# Reshaping a nanobody against a Sungbacteria transglycosylase domain

The surface this nanobody covered was built from short helices and their neighbouring loops, with a small hydrophobic patch and several lysines. It belongs to a transglycosylase SLT domain-containing protein from Candidatus Sungbacteria, and the sequence used may be just one domain.

Target: MDVKEFAERTAREAGLRPDLIQNLIRCESEWKLDAKGDNGASYGILQFKAPTFALFSKKYGLEDLEIENPYHQIELASLMIRDGYIIHWKNCGKKLGLIK

Starting nanobody: EVQLVESGGGLVQPGGSLRLSCTASGMTGDLINMGWYRQAPGNQRELAATIDSDDDSAYADSVKGRFTISRDKNTVYLQMNSLKPEDTAVYYCHLLLEGEDDDFKEYWGQGTQVTVSS

Co-folded model of the target and the binder:
Amino acid sequence: MDVKEFAERTAREAGLRPDLIQNLIRCESEWKLDAKGDNGASYGILQFKAPTFALFSKKYGLEDLEIENPYHQIELASLMIRDGYIIHWKNCGKKLGLIK
Amino acid sequence: EVQLVESGGGLVQPGGSLRLSCTASGMTGDLINMGWYRQAPGNQRELAATIDSDDDSAYADSVKGRFTISRDKNTVYLQMNSLKPEDTAVYYCHLLLEGEDDDFKEYWGQGTQVTVSS
Repeated sequence: MDVKEFAERTAREAGLRPDLIQNLIRCESEWKLDAKGDNGASYGILQFKAPTFALFSKKYGLEDLEIENPYHQIELASLMIRDGYIIHWKNCGKKLGLIK
Repeated sequence: EVQLVESGGGLVQPGGSLRLSCTASGMTGDLINMGWYRQAPGNQRELAATIDSDDDSAYADSVKGRFTISRDKNTVYLQMNSLKPEDTAVYYCHLLLEGEDDDFKEYWGQGTQVTVSS
């Protein structure tokens, strides 16, 4: 399954608008799987920071997830956004009208 | 402005213990997390342990059960027990704040050497 299709399906399964995660990915990384931002502190398609990824992976009982895997980033982000943690994408979230 | 002061590194035998500490001063935003990365020679810097503003913690698999992170306000501690030669690395304090311009701000300590050698 390609990454764009997975993002749409994963958003639907989390009860989100189907294009929400796709739009966030476009804003954060332009779909670059190995993007590095914030002087290397943010990584990947959804620009996760390692501590945030580790803390939330533990919160959801998904400690086998790997930050380098774009599908894992999409899966974890969908759970975070479903549960109100969109603030971790504050800049793009505001640009997309997801955060006030 | 923001300063991170680390201490506690050193030379220890296998099975020994060390306690790292890091104090942040001059913070100009809300704490997202604090923690410790480590970098062995020839390797990339990797997360070892992190703790957030609610004191929830997470660890790399390689240190689970041996390392304990804790926080007292702006000071983070890493209790490192049952140390192994593979724990030899430079340990960097890491601080993540929510900045004023909707950007997260990341700060790093100078690093402290931990050497575990028989």

Numbering runs sequentially along each chain, without an antibody scheme. Every structure and binding outcome here is a computer prediction, not a measurement.

At the start, the binder's N33, Y37, L47, T50 and A58 covered the target's A50, P51, A54 and L55, while its CDR3 reached toward the target's K49, H88 and K90. A script chose the substitutions, always applying them to the running best.

## Round 1: S57L+L96E+E106V

S57L+L96E+E106V made the nanobody bind much worse, by prediction. In CDR2, S57 had made a backbone hydrogen bond to target K58; in CDR3, L96 and E106 had rested against target K49 and A41. The variant could not be placed reliably, leaving the cause open.

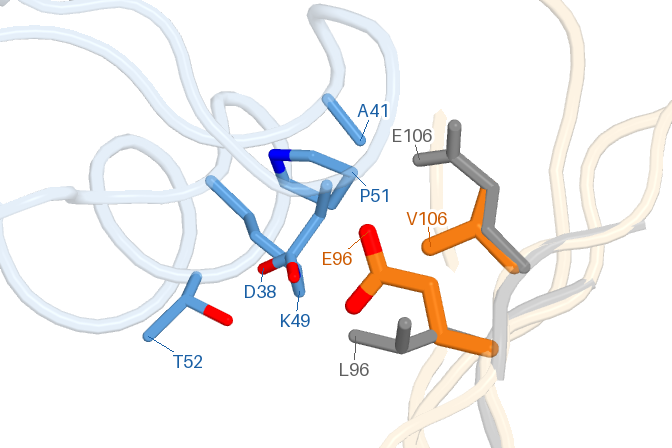
L96E and E106V laid onto the earlier pose near target A41, K49 and P51, with old side chains gray, new ones orange and target residues blue. Each close-up shows one of several predicted models, with close polar atoms joined by dashes; the description keeps to bonds found in a majority of the models.

## Round 2: D56S+A58V+E106Y

With D56S+A58V+E106Y applied, predicted binding was sharply reduced. Binder A58 had nestled against target A54 and L55, which D56 only grazed. Branched valine may have crowded that spot, or tyrosine may have been too large beside target A41, but no trustworthy pose emerged to check.

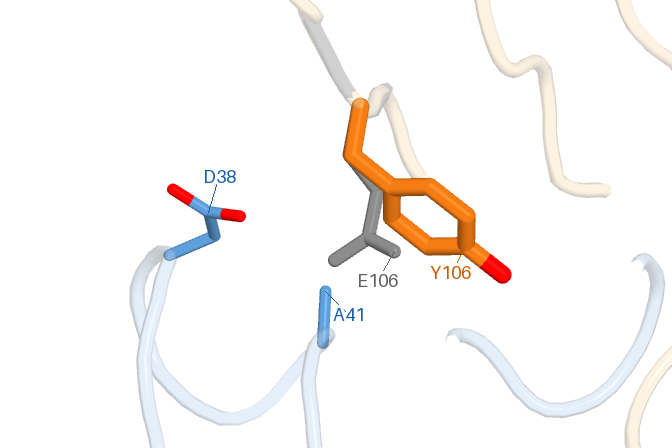
E106Y laid onto the earlier pose beside target D38 and A41.

## Round 3: L96D+D103G

L96D+D103G hindered predicted binding. Both sat in CDR3, where L96 had leaned on target K49 and D103 had brushed target N91. Glycine can loosen a loop, but with the variant's placement uncertain, neither change could be singled out.

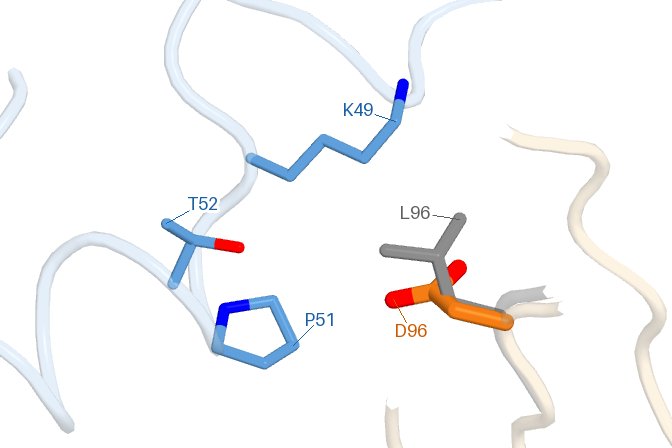
L96D laid onto the earlier pose near target K49, P51 and T52.

## Round 4: N33S+D103G

The next change was N33S+D103G, and the computed outcome was a decline. N33, in CDR1, had touched target P51 and L55, and the shorter serine may have covered them less well. The binding geometry was unresolved, and D103G, shared with the previous round, was also a suspect.

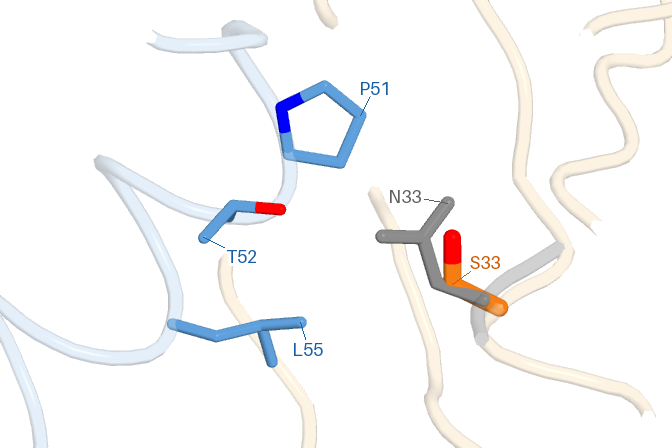
N33S laid onto the earlier pose near target P51, T52 and L55.

## Round 5: N33K+T50V+D103N

N33K+T50V+D103N made the modelled binding far worse. Binder N33 and T50 had both lain against target P51 and L55. A long, charged lysine seems an awkward partner for that nonpolar patch, although no dependable structure separated its effect from the subtler changes at 50 and 103.

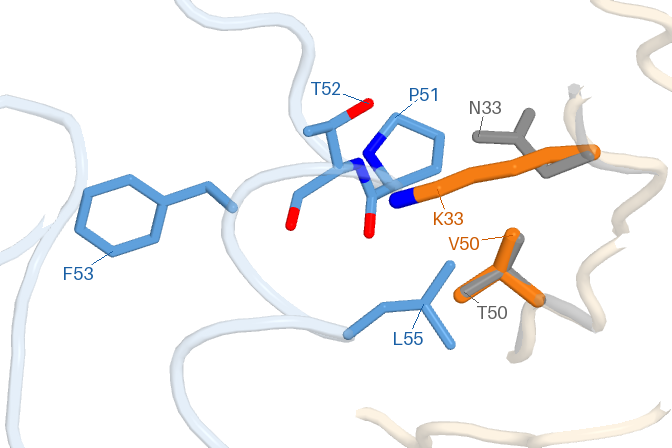
N33K and T50V laid onto the earlier pose around target P51, T52 and L55.

## Round 6: D102A+D103E

With D102A+D103E in place, binding was expected to weaken. Binder D102 had lain against target K90 and formed a salt bridge with it, which alanine cannot do. Lengthening the neighbouring acid may not have compensated, though the model settled on no clear pose.

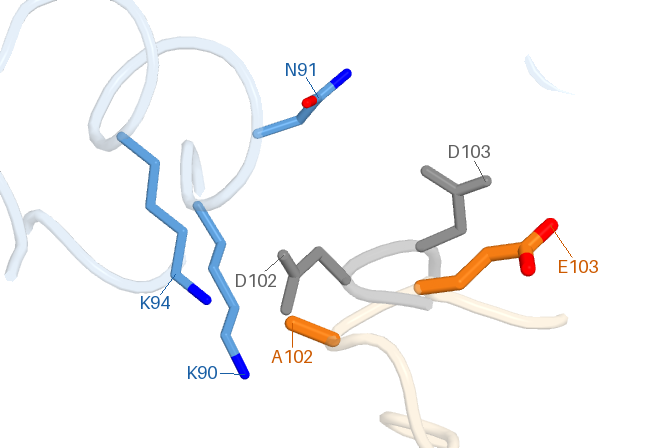
D102A and D103E laid onto the earlier pose near target K90, N91 and K94.

## Round 7: T50L+D102E

T50L+D102E hurt binding in the prediction. Glutamate kept the charge that had paired with target K90, while leucine added bulk where CDR2's T50 had met target P51 and L55. Crowding was plausible, but the complex was too uncertain to show it.

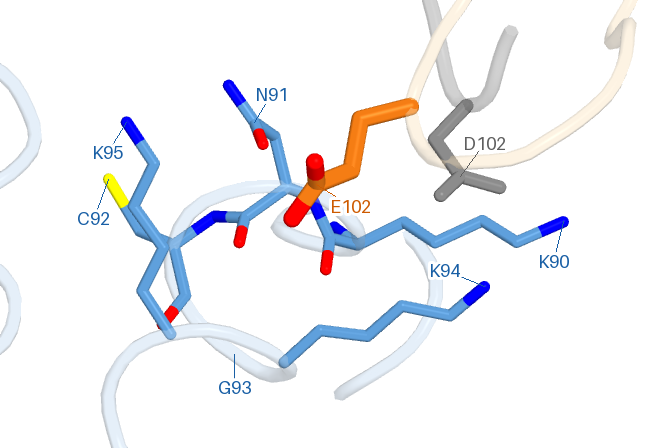
D102E laid onto the earlier pose near target K90, N91 and K94.

## Round 8: I32M+A58T+E106N

I32M+A58T+E106N brought a steep decline in predicted binding, again without a reliable pose. CDR1's I32 had only skimmed target H88, and E106 had touched target A41. As in round 2, a branched side chain replaced A58, hinting at limited room against target A54 and L55, though position 106 changed both times too.

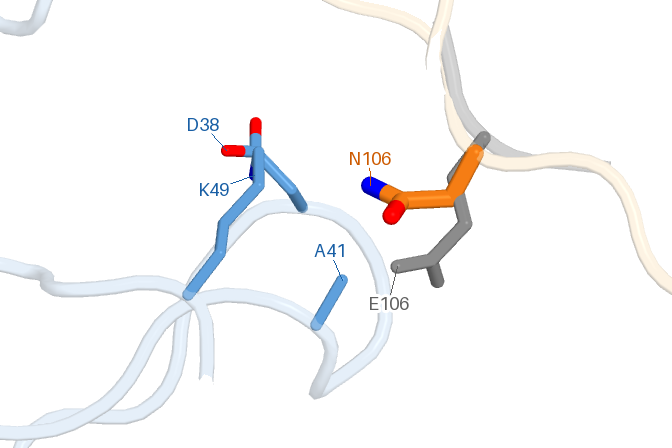
E106N laid onto the earlier pose near target D38, A41 and K49.

## Round 9: L96D+E100D+E106G

L96D+E100D+E106G made the nanobody bind better in the model, and this became the running best. The substituted residues did little directly: D96 grazed target K49 and P51, D100 came lightly against target K90 and K94, and G106 gave up the contact with target A41.

Elsewhere in CDR3, the backbone of G99 gained a hydrogen bond to target K90, and D103 bonded to that lysine's backbone, despite nearing the like-charged target E28. The loop appeared to have resettled. L96D had also been in the losing round 3, so its companions evidently mattered.

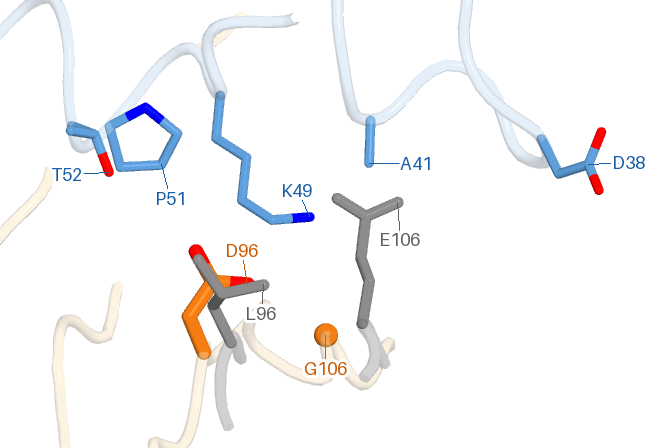
L96D and E106G with target A41, K49 and P51.

## Round 10: T28S+N33G+A58Y

With T28S+N33G+A58Y applied, predicted binding fell far below the new running best. Binder T28 had no lasting target contact, but glycine removed the side chain touching target P51, and tyrosine put a large ring against target A54 and L55. Either could explain the failure to find a convincing pose.

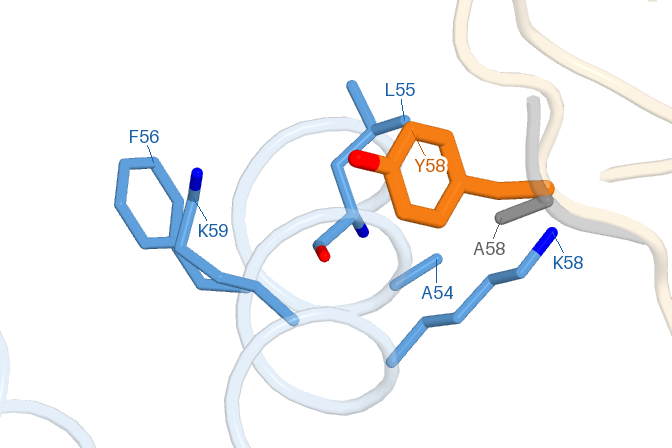
A58Y laid onto the earlier pose near target A54, L55 and K58.

## Round 11: S57E+D101S+F104Y

S57E+D101S+F104Y hindered computed binding. Binder E57 kept the backbone bond to target K58, and Y104 kept phenylalanine's packing on target K49 and H88 while adding a hydrogen bond to H88. S101 lost aspartate's light contact with target K90 and K94. Removing charge near those lysines may have mattered, but the contacts did not clearly explain the loss.

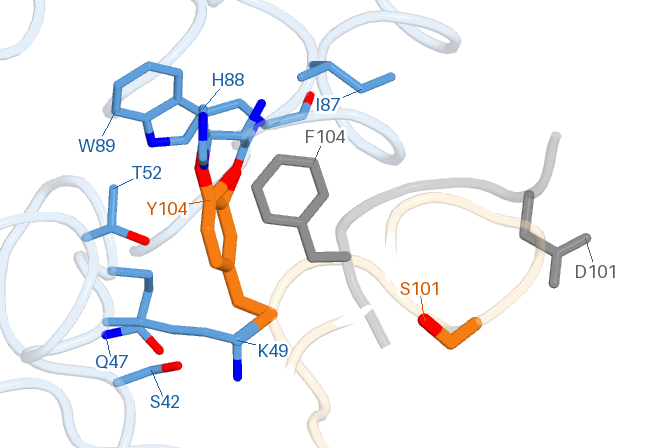
F104Y and D101S with target K49, H88 and W89, the old binder laid onto the new pose.

## Round 12: D52S+E98P

The binder received D52S+E98P, and predicted binding declined. In CDR2, the smaller S52 scarcely reached target L55, against which D52 had packed. In CDR3, P98 lost glutamate's faint contact with target I87. Proline also removed a charge and constrained the backbone, so either site could have been responsible.

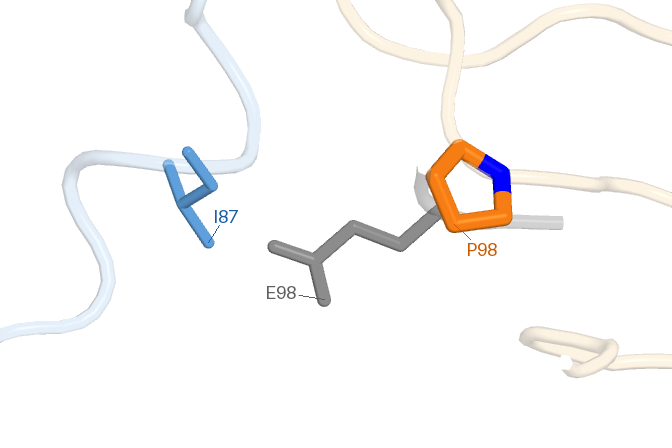
E98P beside target I87.

## Round 13: D52E+D96F

D52E+D96F made the expected binding much worse. Binder D52 had sat against target L55, and D96 at the edge of target K49 and P51. Both replacements were larger and may have fitted poorly, but no credible pose was available to test that idea.

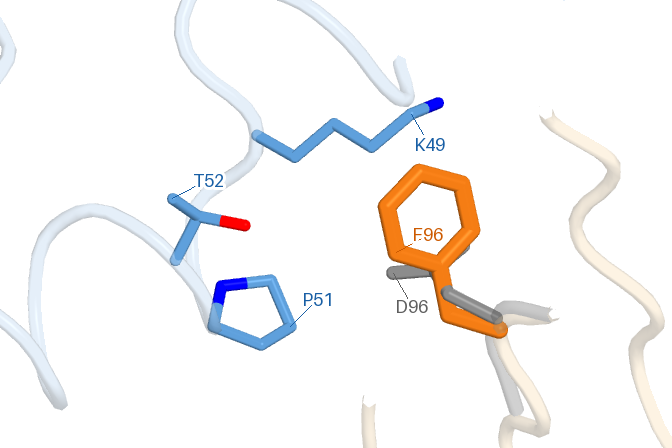
D96F laid onto the earlier pose near target K49, P51 and T52.

## Round 14: G99M+D101P

With G99M+D101P applied, modelled binding was reduced. The backbone of P101 gained a hydrogen bond to target K94, but M99 lost glycine's bond to target K90, and binder D103 lost one to the backbone of target N91. Both substitutions restrict backbone shape, which may have pulled the loop out of register.

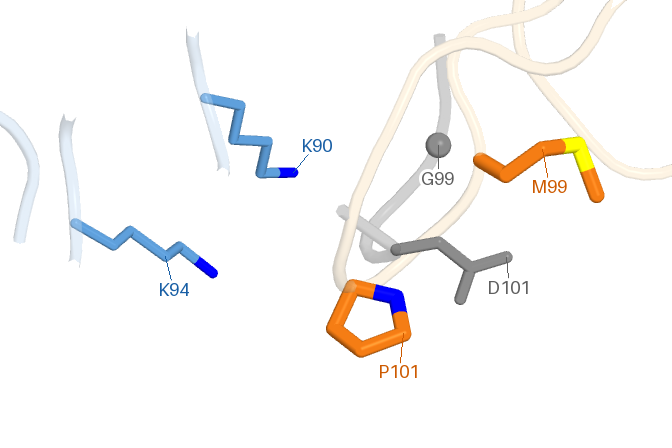
D101P and G99M beside target K90 and K94.

## Round 15: E98D+D102E

E98D+D102E helped predicted binding greatly, and the pair was carried forward into the running best. Binder D98 formed a salt bridge with target K90, where the longer glutamate had merely brushed target I87. Position 102 went from glancing contact to a backbone hydrogen bond with K90.

Binder G99 lost its bond to that lysine, but D101 gained a backbone bond to target K94, and D103 gained backbone and side-chain bonds to target N91. Net charge was unchanged, so the benefit probably came from placement. D102E had lost alongside T50L in round 7, and neither substitution here was tested alone.

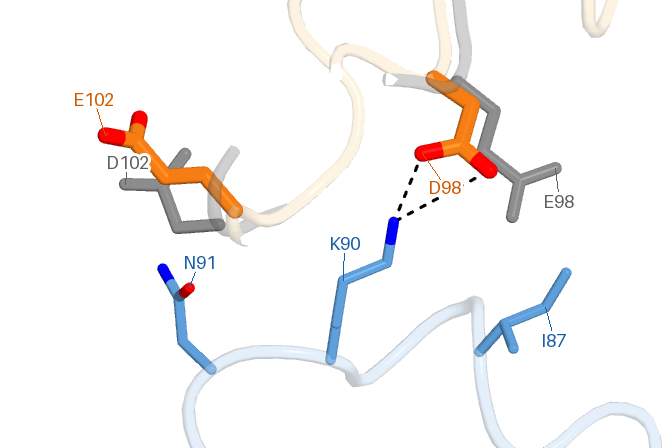
E98D and D102E with target I87, K90 and N91.

## Round 16: N33E+D98W+E102H

The change N33E+D98W+E102H produced a large predicted decline from that new running best. Tryptophan could not keep the salt bridge to target K90, histidine removed another acid beside it, and glutamate put charge against target P51. These were plausible costs, though the variant's position remained uncertain.

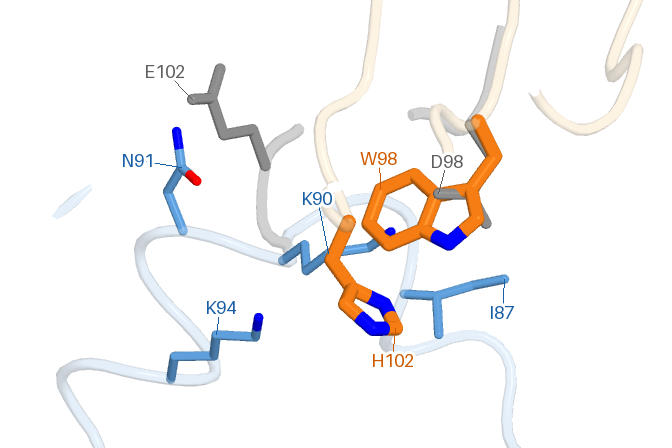
D98W and E102H laid onto the earlier pose near target I87, K90 and N91.

## Round 17: D98Q+D103Y

D98Q+D103Y made the nanobody bind far worse in the prediction. Neutral Q98 lost the salt bridge to target K90. Y103 lay against target I87 and H88, abandoning aspartate's hydrogen bonds to K90 and N91, and binder D101 lost its salt bridge to target K94. New packing and relief from the like-charged target E28 apparently could not replace that polar network.

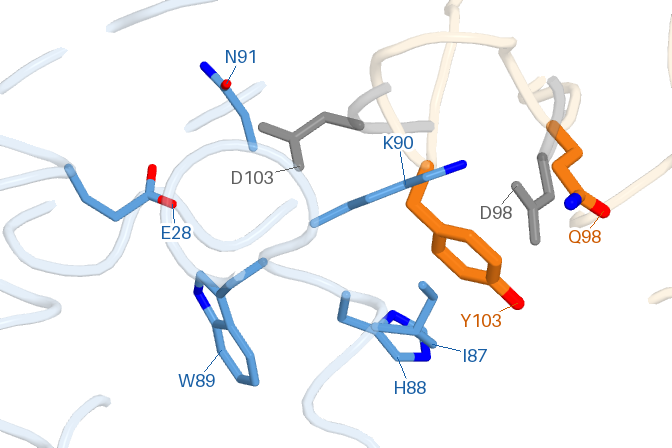
D103Y and D98Q with target E28, I87, H88, K90 and N91.

## Round 18: D56I+D100W+D101W

With D56I+D100W+D101W applied, computed binding weakened. Binder I56 picked up contact with target K59. The tryptophans preserved the backbone bonds to target K90 and K94, which need no particular side chain, but position 101 lost its salt bridge to K94. Shedding acids near the lysines was a likely cost.

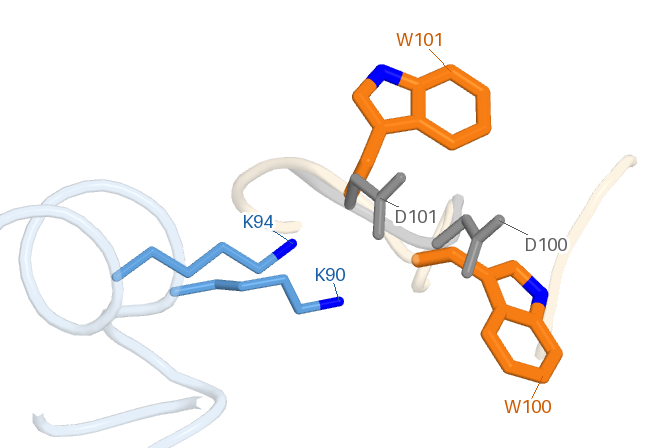
D101W and D100W beside target K90 and K94.

## Round 19: T50S+D103G

T50S+D103G severely hindered predicted binding. Lacking threonine's methyl group, S50 still met target P51 but no longer L55. G103 kept only faint contact with target K90 and N91. The binder also lost its K64 salt bridge to target E63 and its D101 backbone bond to target K94, while W108 gained contact with target A41. Both ends of the interface seemed to suffer.

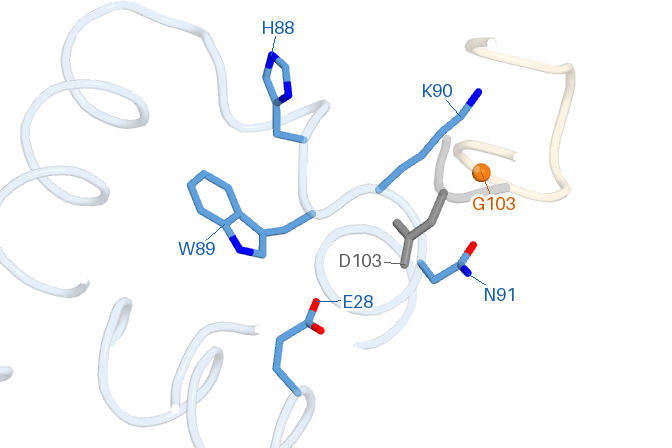
D103G with target E28, K90 and N91.

## The resulting design

The best design overall came from round 15 and carried L96D+E98D+E100D+D102E+E106G, all in CDR3. It had a confidently modelled interface and was predicted to bind far better than the start.

Final nanobody: EVQLVESGGGLVQPGGSLRLSCTASGMTGDLINMGWYRQAPGNQRELAATIDSDDDSAYADSVKGRFTISRDKNTVYLQMNSLKPEDTAVYYCHLDLDGDDEDFKGYWGQGTQVTVSS

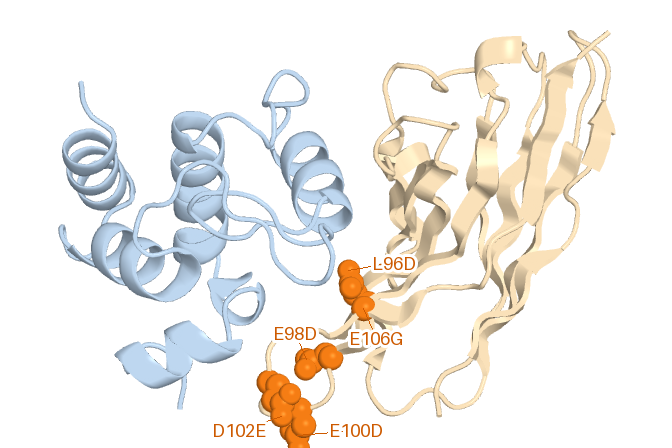
The whole final complex, with the target pale blue, the binder pale orange and side chains that differ from the start as orange spheres.

## What this target wants

The predictions favor an acidic CDR3 fitted around the target's K90, N91 and K94. Binder D98 and D101 supplied salt bridges, D103 supplied hydrogen bonds, and the backbone from 100 to 102 engaged the lysines. Side-chain length appeared to matter alongside charge, with aspartate at 98 and glutamate at 102 the preferred pairing. Next door, F104 gave an aromatic face to target I87 and H88.

On the target's A50, P51, A54 and L55, the predictions favor the original fit: compact N33, T50 and A58, supported by framework Y37 and L47. The binder's S57 backbone and K64 added polar links to target K58 and E63.

They disfavor bulk at binder position 58, charge at 33, resizing T50, and trading the acids at 98, 101 and 103 for neutral or aromatic residues. Because substitutions always came in groups, these preferences are inferences from combinations.